Designing a Minibinder around an Exposed Tyrosine on an Acylphosphatase

A tyrosine on a helix dominates this site: a broad aromatic ring, part greasy and part polar, with charged neighbours on the same helix and a glycine-rich loop beside it. It belongs to an acylphosphatase from an unclassified Elusimicrobiota bacterium, a relative of the small enzymes that hydrolyse acyl phosphates. Every structure and every binding result in this talk was computed by scoring modelled complexes; none was measured.

The target's sequence: MVESCHIIFKGRVQGVGFRYTVMDIARTYPVKGFVRNLITGDVEVKVEGEKKIIEDFIKSIEKEMKRYIRKSEIDWGEYSGEFSKFEVRF

The starting binder's sequence: QQSVEERLERQEEEMRELFRQDLQALEERGGNSSDSRRDRRFFRSRFSRFMRNIRREYREIMRQQERRQ

Modelled complex:
Amino acid sequence: MVESCHIIFKGRVQGVGFRYTVMDIARTYPVKGFVRNLITGDVEVKVEGEKKIIEDFIKSIEKEMKRYIRKSEIDWGEYSGEFSKFEVRF
Amino acid sequence: QQSVEERLERQEEEMRELFRQDLQALEERGGNSSDSRRDRRFFRSRFSRFMRNIRREYREIMRQQERRQ
């Protein structure tokens, strides 16, 4: 089942290559969406795909960026179909 | 074929701009602590890895297109 997931990564997450890491991981999963820096200092990810795939995608990010992430706020929602690729937004 | 190359060039340009912004943010934070040096190494490592991976993906796409011809 295809779903949507919205994640806010909190911690020392900007200026450490977080967005590159997310982009690199996203290349290996059948997911679409975006990653961006928020003015609050957090990193936002919105991602759509199969639920298990999204779960594994998030786990990969958390494993690689463990020392920088203090908290991950994860909210699941309905598939929108609005994304054609995974990209960085500014 | 040119479309693939144009997409790679655009993606590389976007990622280099992201790299420049991150580097500027790191310089604004300053510091020569061991944490600061570790963050800069990790940042550079992740950028380099991503750039290598998108270039490898480009080469694979081009190889597949050549096989079909």

The tyrosine was the target's Y20. Around it lay the basic residues R12, R19, R27 and R67, the acids D24 and E64, greasy V88, and the loop from Q14 to G17. The binder approached with two helices. On its first, M15, L18 and F19 packed against Y20, while D22 paired with R19. On its second, D39 paired with R12, F42 covered M65 and Y68, and R49 bridged D24 and E64. Each mutant was compared with the best design so far, which I'll call the parent.

The first mutant carried F42Y→ no other change than one at its partner site, E57: written out, F42→Y and E57→K. The parent's F42 packed on target M65 and Y68, and its E57 formed a salt bridge with target R27. When the pair was introduced into the parent, predicted binding was greatly weakened, and the parent stayed. The model found no reliable placement for either new side chain. K57 would have set a positive charge near R27, a likely handicap, though the pair can't be separated.

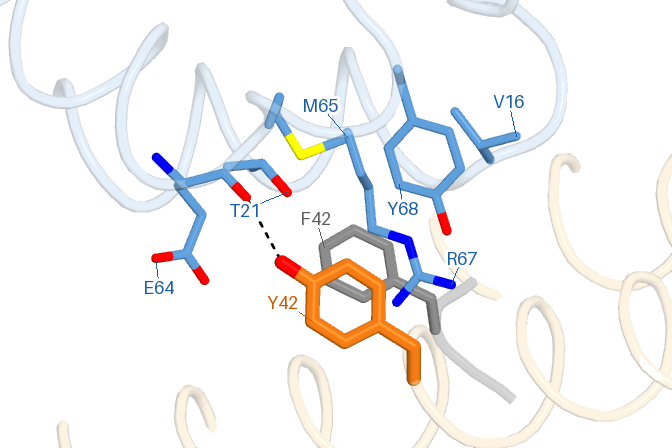
F42→Y, with the old side chain in gray, the new one in orange and target residues including M65, R67 and Y68 in blue. These views use one predicted model apiece and draw its polar contacts as dashes; the text goes by what most predictions agree on, which may be fewer bonds.

Next came F43→L with R49→K. F43 had packed on target V16 and Y20; R49 had bridged D24 and E64. With both installed, the mutant was predicted to prove about an equivalent binder, so the parent was kept. L43 still met Y20 but lost V16, and K49 held both salt bridges. Keeping the positive charge at 49 probably helped to preserve the interface.

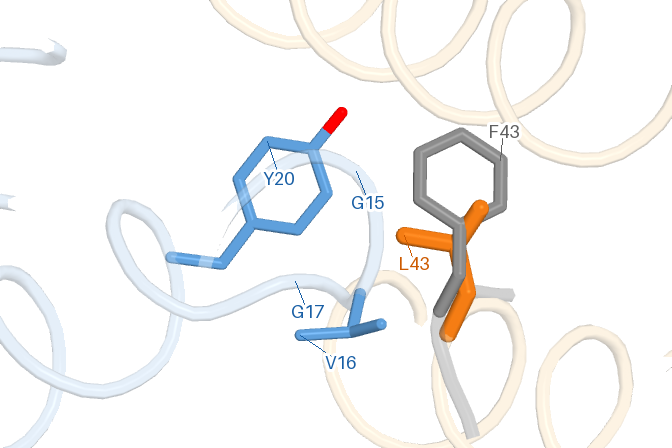
F43→L beside target residues G15, V16, G17 and Y20.

The third mutant combined R49→D, at that same salt-bridging position, with F50→Y, where the phenylalanine packed on target M23, D24 and R27. Note on the pair: predicted binding went down, by a large margin, and the parent stood. D49 made no steady contact, and Y50 kept M23 and D24 but not R27. The binder's D39 did gain a salt bridge to R67. A likely factor was the acid at 49, which faced a patch already holding D24 and E64.

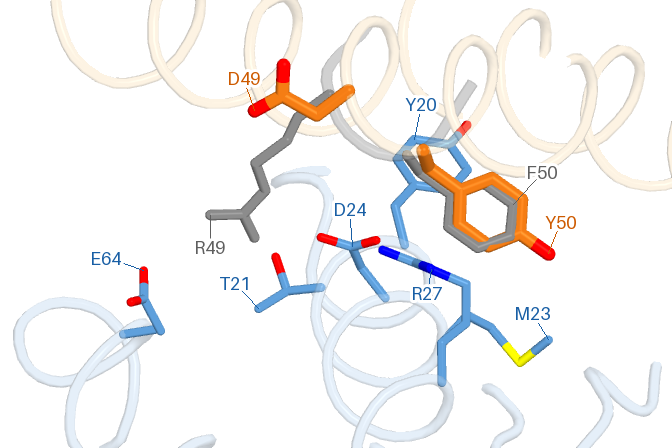
F50→Y and R49→D near target residues M23, D24, R27 and E64.

Then D35→R and E57→H. D35 had no steady contact with the target, while E57 held its salt bridge to R27. In this mutant, the predicted interaction with the target was strengthened, and both mutations were carried forward into a new parent. The contacts don't explain the gain: R35 packed on target R12 despite their like charges, and H57 only grazed R27.

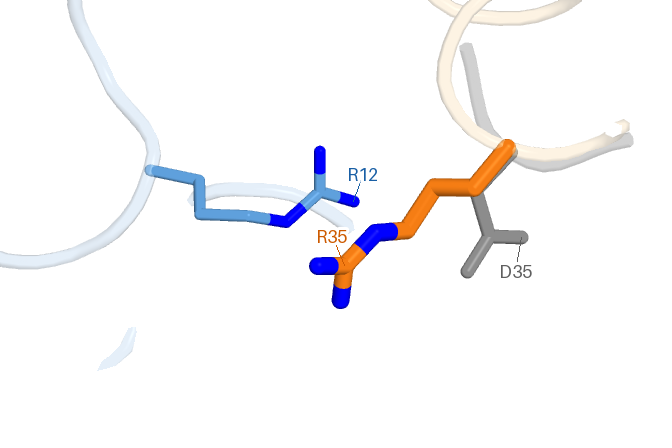
D35→R beside target residue R12.

F50→L was tried alone. The phenylalanine still packed on target M23, D24 and R27. Set against the parent, the mutant was predicted to underperform it badly, and it was dropped. Leucine's position could not be modelled with confidence, so the contacts offered no explanation, but the loss belonged to this one mutation.

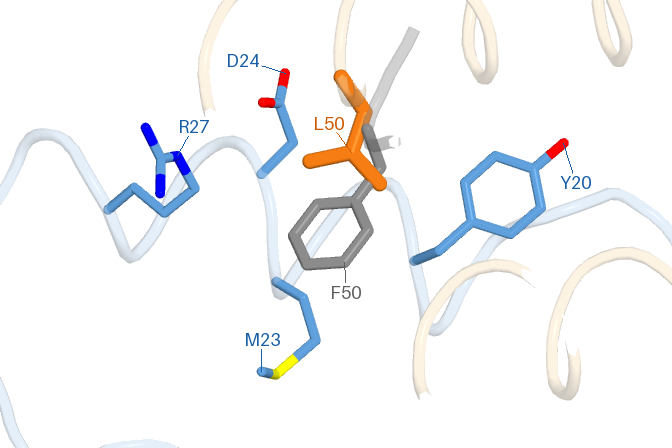
F50→L near target residues Y20, M23, D24 and R27.

The next mutant paired L26→K with H57→Q. L26 had packed on target G15, and H57 had lightly touched R27. When these were introduced into the parent, predicted binding was weakened, and the parent remained. Yet K26 still packed on G15 and added a hydrogen bond to its backbone, while Q57 touched R27 as lightly as histidine had. Nothing in those contacts accounted for the drop.

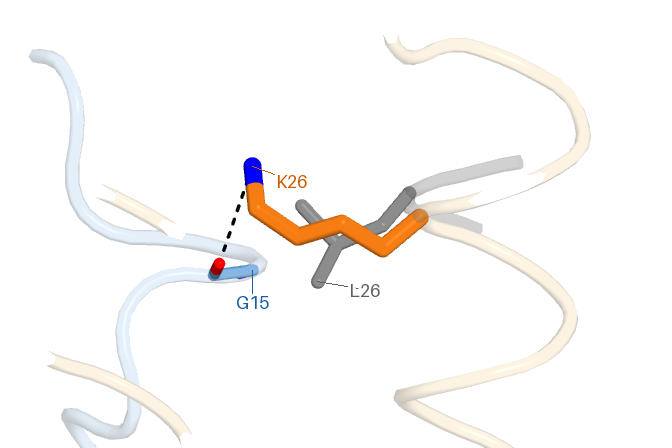
L26→K beside target residue G15.

F19→E and R29→E followed. F19 packed on target Y20 and gave it a backbone hydrogen bond; R29 had no steady contact in this parent. With both installed, the mutant was predicted to prove a far inferior binder, and the parent was retained. Neither glutamate settled into a trustworthy pose. Trading a greasy ring for a charge against Y20 may have contributed, but the pair left the shares open.

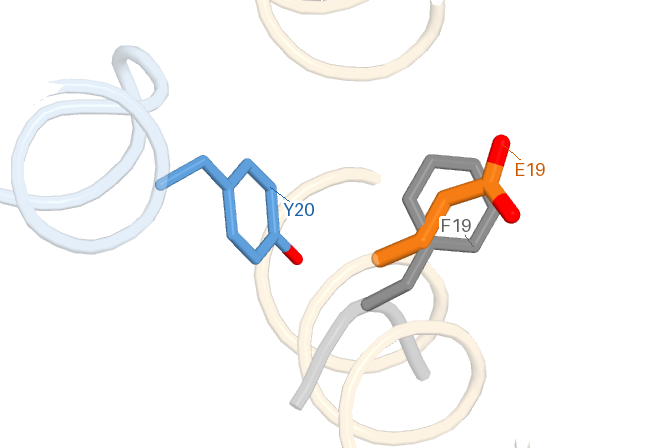
F19→E beside target residue Y20.

Now F47→Y with R49→G. F47 packed on target Y20, and R49 bridged D24 and E64. Note on this pair: predicted binding went down sharply, and the parent stayed in place. The modelled side chains were too uncertain to read. Glycine has no side chain with which to make those salt bridges, which probably hurt, whatever the tyrosine did.

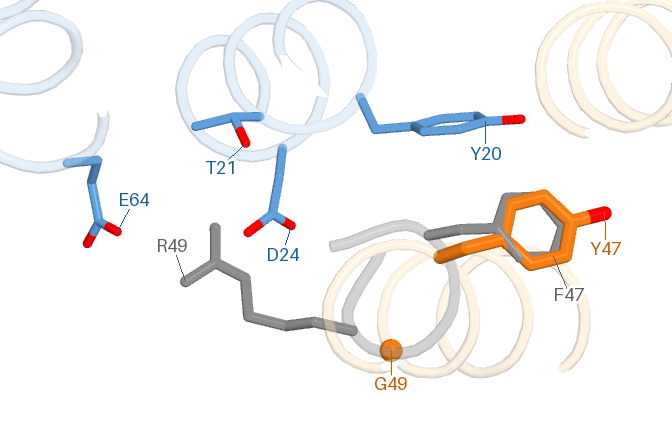
R49→G and F47→Y near target residues Y20, T21, D24 and E64.

Position 50 returned alone, as F50→I, replacing the ring that packed on target M23, D24 and R27. In this mutant, the predicted interaction was weakened, plainly rather than drastically, and the parent was kept. I50 packed on Y20 and D24 instead. Nearby, the binder's D22 gave up its hydrogen bond to Y20 for one to the backbone of G17, and L26 lost G15. Those exchanges didn't settle why binding was expected to fall.

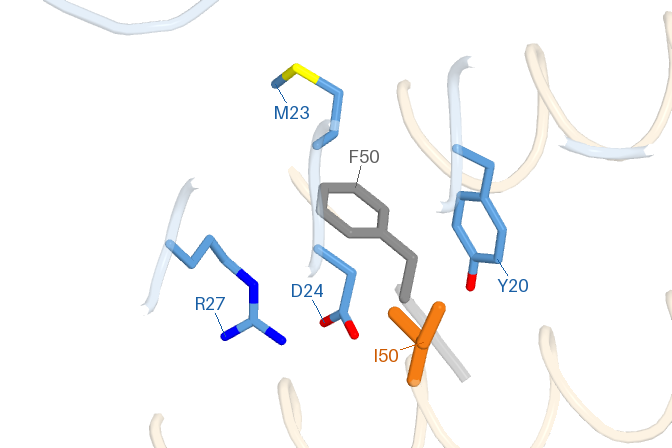
F50→I near target residues Y20, M23, D24 and R27.

L18→E and F50→K came as a pair. L18 had packed on target R19, Y20 and V88, and F50 on M23, D24 and R27. Set against the parent, this mutant was predicted to underperform it by a wide margin, and it was discarded. No dependable pose emerged for either residue. A charged glutamate was probably a poor substitute for leucine against Y20 and V88, though K50 could share the blame.

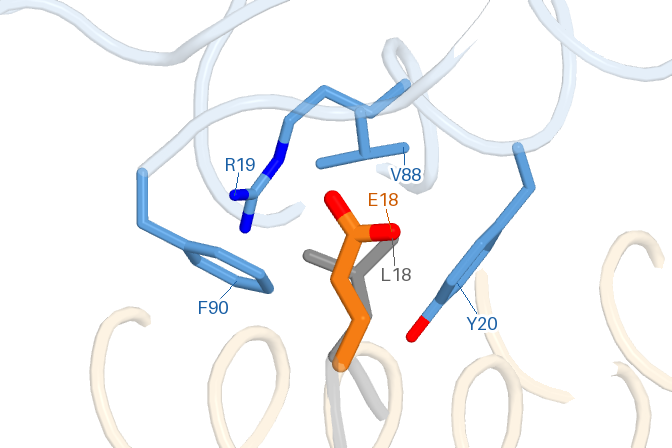
L18→E near target residues R19, Y20, V88 and F90, with the mutant laid onto the earlier design's pose.

M15→E was a single mutation. The methionine had packed on target Y20 and V88. When glutamate was introduced into the parent, predicted binding was severely weakened, and the parent went on unchanged. The new side chain could not be placed reliably. The likely reason was charge: glutamate is a poor match for the greasy surface that methionine had covered.

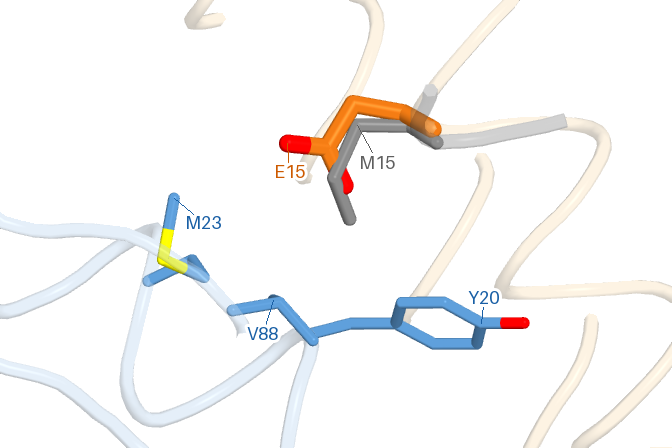
M15→E near target residues Y20, M23 and V88, with the mutant laid onto the earlier design's pose.

D22→N was then joined to F50→Y. D22 had a salt bridge with target R19 and a hydrogen bond to Y20; F50 made its usual contacts with M23, D24 and R27. With both installed, the mutant was predicted to prove a much inferior binder, and the parent held. N22 kept only a hydrogen bond to R19, while Y50 packed on Y20, M23 and D24. Asparagine is neutral, so losing the salt bridge probably cost something, alongside any effect of Y50.

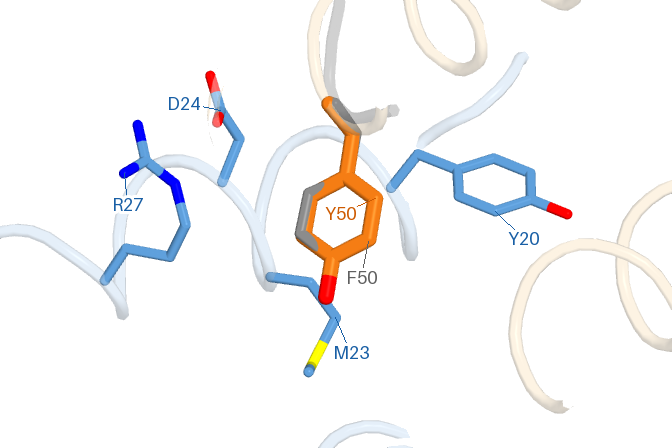
F50→Y near target residues Y20, M23, D24 and R27.

R35→W tested one of the inherited mutations by itself. R35 had packed on target R12, like charge beside like charge. Note on R35→W: predicted binding went down, and by a lot, so R35 remained. W35 still packed on R12, and the binder's N53 lost its packing on R27. The contacts gave little reason for so large a fall.

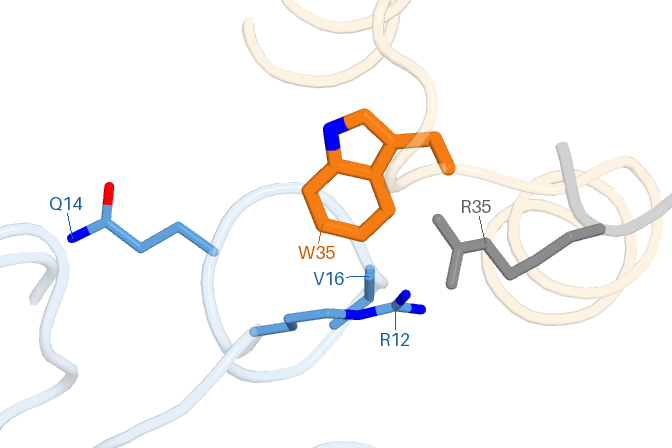
R35→W near target residues R12, Q14 and V16, with the old binder laid onto the new pose.

Next were R29→L and F47→M. R29 had no steady contact in this parent, while F47 packed on target Y20. In this mutant, the predicted interaction was greatly weakened, and the parent stayed. Neither new residue had a clear modelled position. Methionine is greasy but lacks phenylalanine's ring, a possible loss against Y20, yet R29→L came with it.

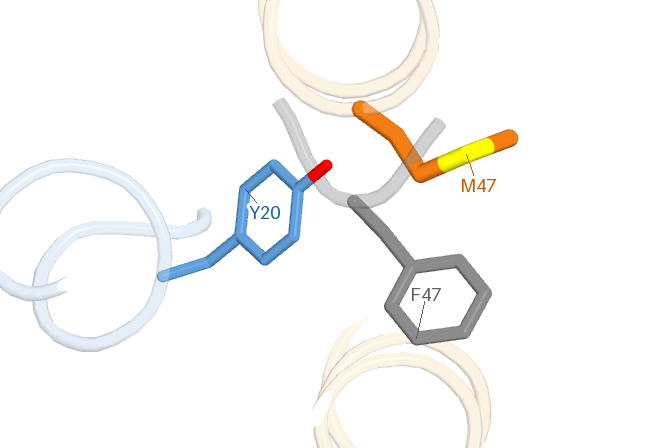
F47→M beside target residue Y20.

L26→S was made alone, at the position that packed on target G15. Set against the parent, it was predicted to outperform it, and S26 was carried forward. Serine hardly touched G15, but the binder's D22 now packed there and hydrogen-bonded to the backbone of G17, giving up its hydrogen bond to Y20. The smaller side chain may have made room for that shift.

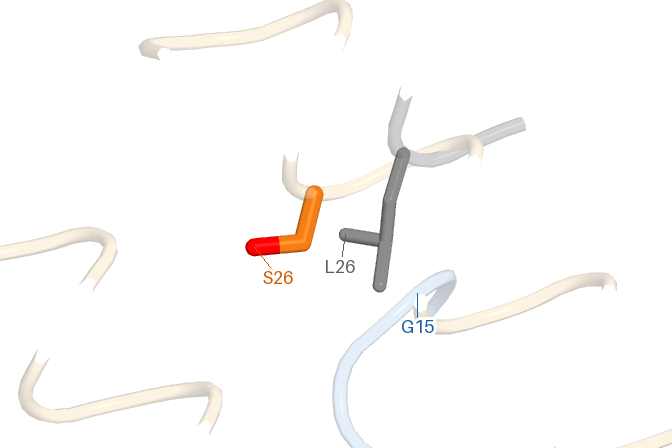
L26→S beside target residue G15.

F19→E came back, this time without a partner. F19 was packing on target Y20. When glutamate was introduced into the parent, predicted binding was again greatly weakened, and F19 was kept. E19 made only slight contact with Y20. This isolated the mutation, and the likely reason was the exchange of a greasy aromatic side chain for a charged one.

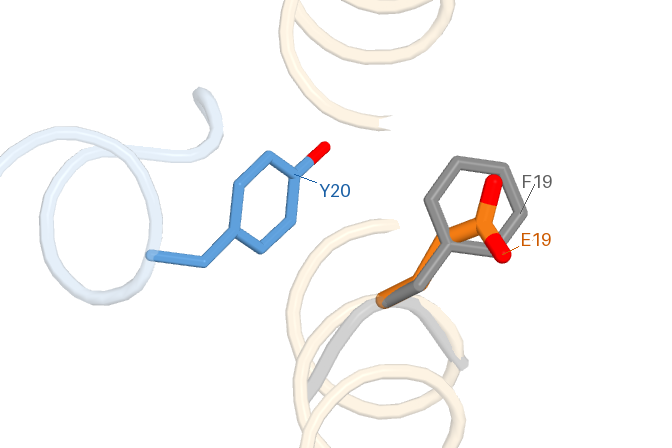
F19→E beside target residue Y20.

R29→L was next combined with I54→E. R29 now hydrogen-bonded to the backbone of target Q14 and G15, and I54 just brushed R27. With both installed, the mutant was predicted to prove a far inferior binder, and the parent was retained. E54 gained a salt bridge with R27, but L29 made no steady contact. Leucine's side chain can't hydrogen-bond, so losing the loop contacts probably outweighed the new bridge.

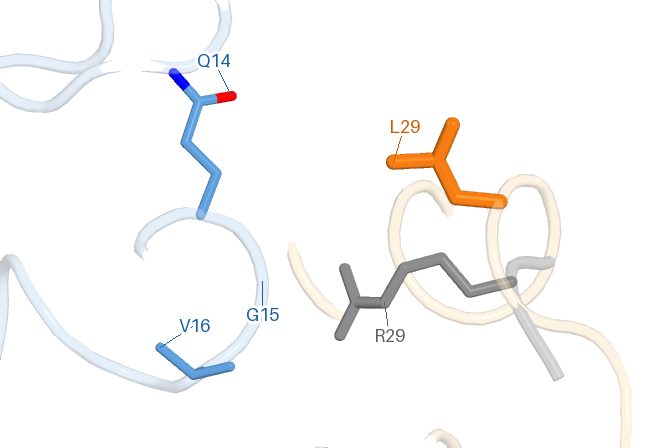
R29→L near target residues Q14, G15 and V16.

Finally, F43→A and F50→T. F43 had packed on target G15, V16, G17 and Y20, with a backbone hydrogen bond to Y20; F50 had packed on M23, D24 and R27. Note on this pair: predicted binding went up, and both mutations were adopted. A43 kept V16 and the backbone hydrogen bond, and T50 packed on Y20 and D24. The binder's I54 and H57 now packed on R27. Smaller side chains may have allowed that closer fit, but the two contributions weren't separated.

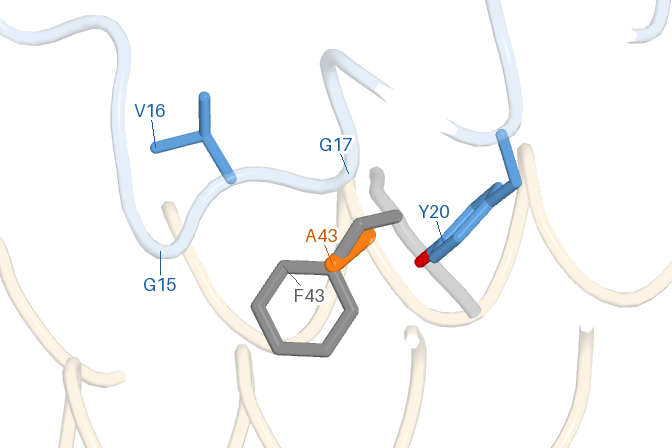
F43→A near target residues G15, V16, G17 and Y20.

That last mutant was the best design overall, predicted to bind far better than the start. It carried D35→R, E57→H, L26→S, F43→A and F50→T.

The final binder's sequence: QQSVEERLERQEEEMRELFRQDLQASEERGGNSSRSRRDRRFARSRFSRTMRNIRRHYREIMRQQERRQ

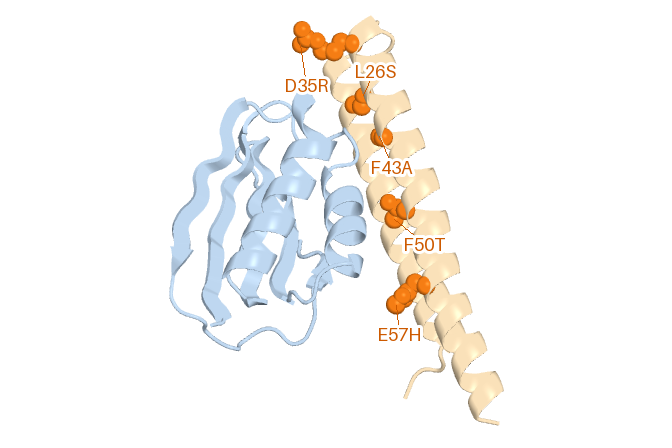
The whole final complex, with the target in pale blue, the binder in pale orange and the side chains that differ from the start as orange spheres.

So what does this target want from a binder? Around Y20, the predictions favor greasy side chains at M15, L18 and F19. Glutamate was predicted to be very costly at 15 and 19 on its own, and at 18 alongside F50→K. F47 belongs to the same surface, though its replacements were tested only in pairs.

For the charged patches, they favor an acid at 22 facing R19 and a base at 49 facing D24 and E64. Lysine served at 49; aspartate and glycine came with large predicted losses, always with a partner mutation. D39, never varied, kept its salt bridge to R12. R29 seems worth keeping for the loop backbone, again on paired evidence.

Size mattered, but not by a simple rule. Serine was favored at 26, and alanine at 43 together with threonine at 50. Leucine and isoleucine at 50 were each predicted to weaken binding by themselves, so greasiness alone is a poor guide there. Arginine at 35 was favored over tryptophan, and histidine was accepted at 57, for reasons the contacts leave open. Above all, the predictions advise against putting acids on the Y20 surface or removing the positive charge at 49.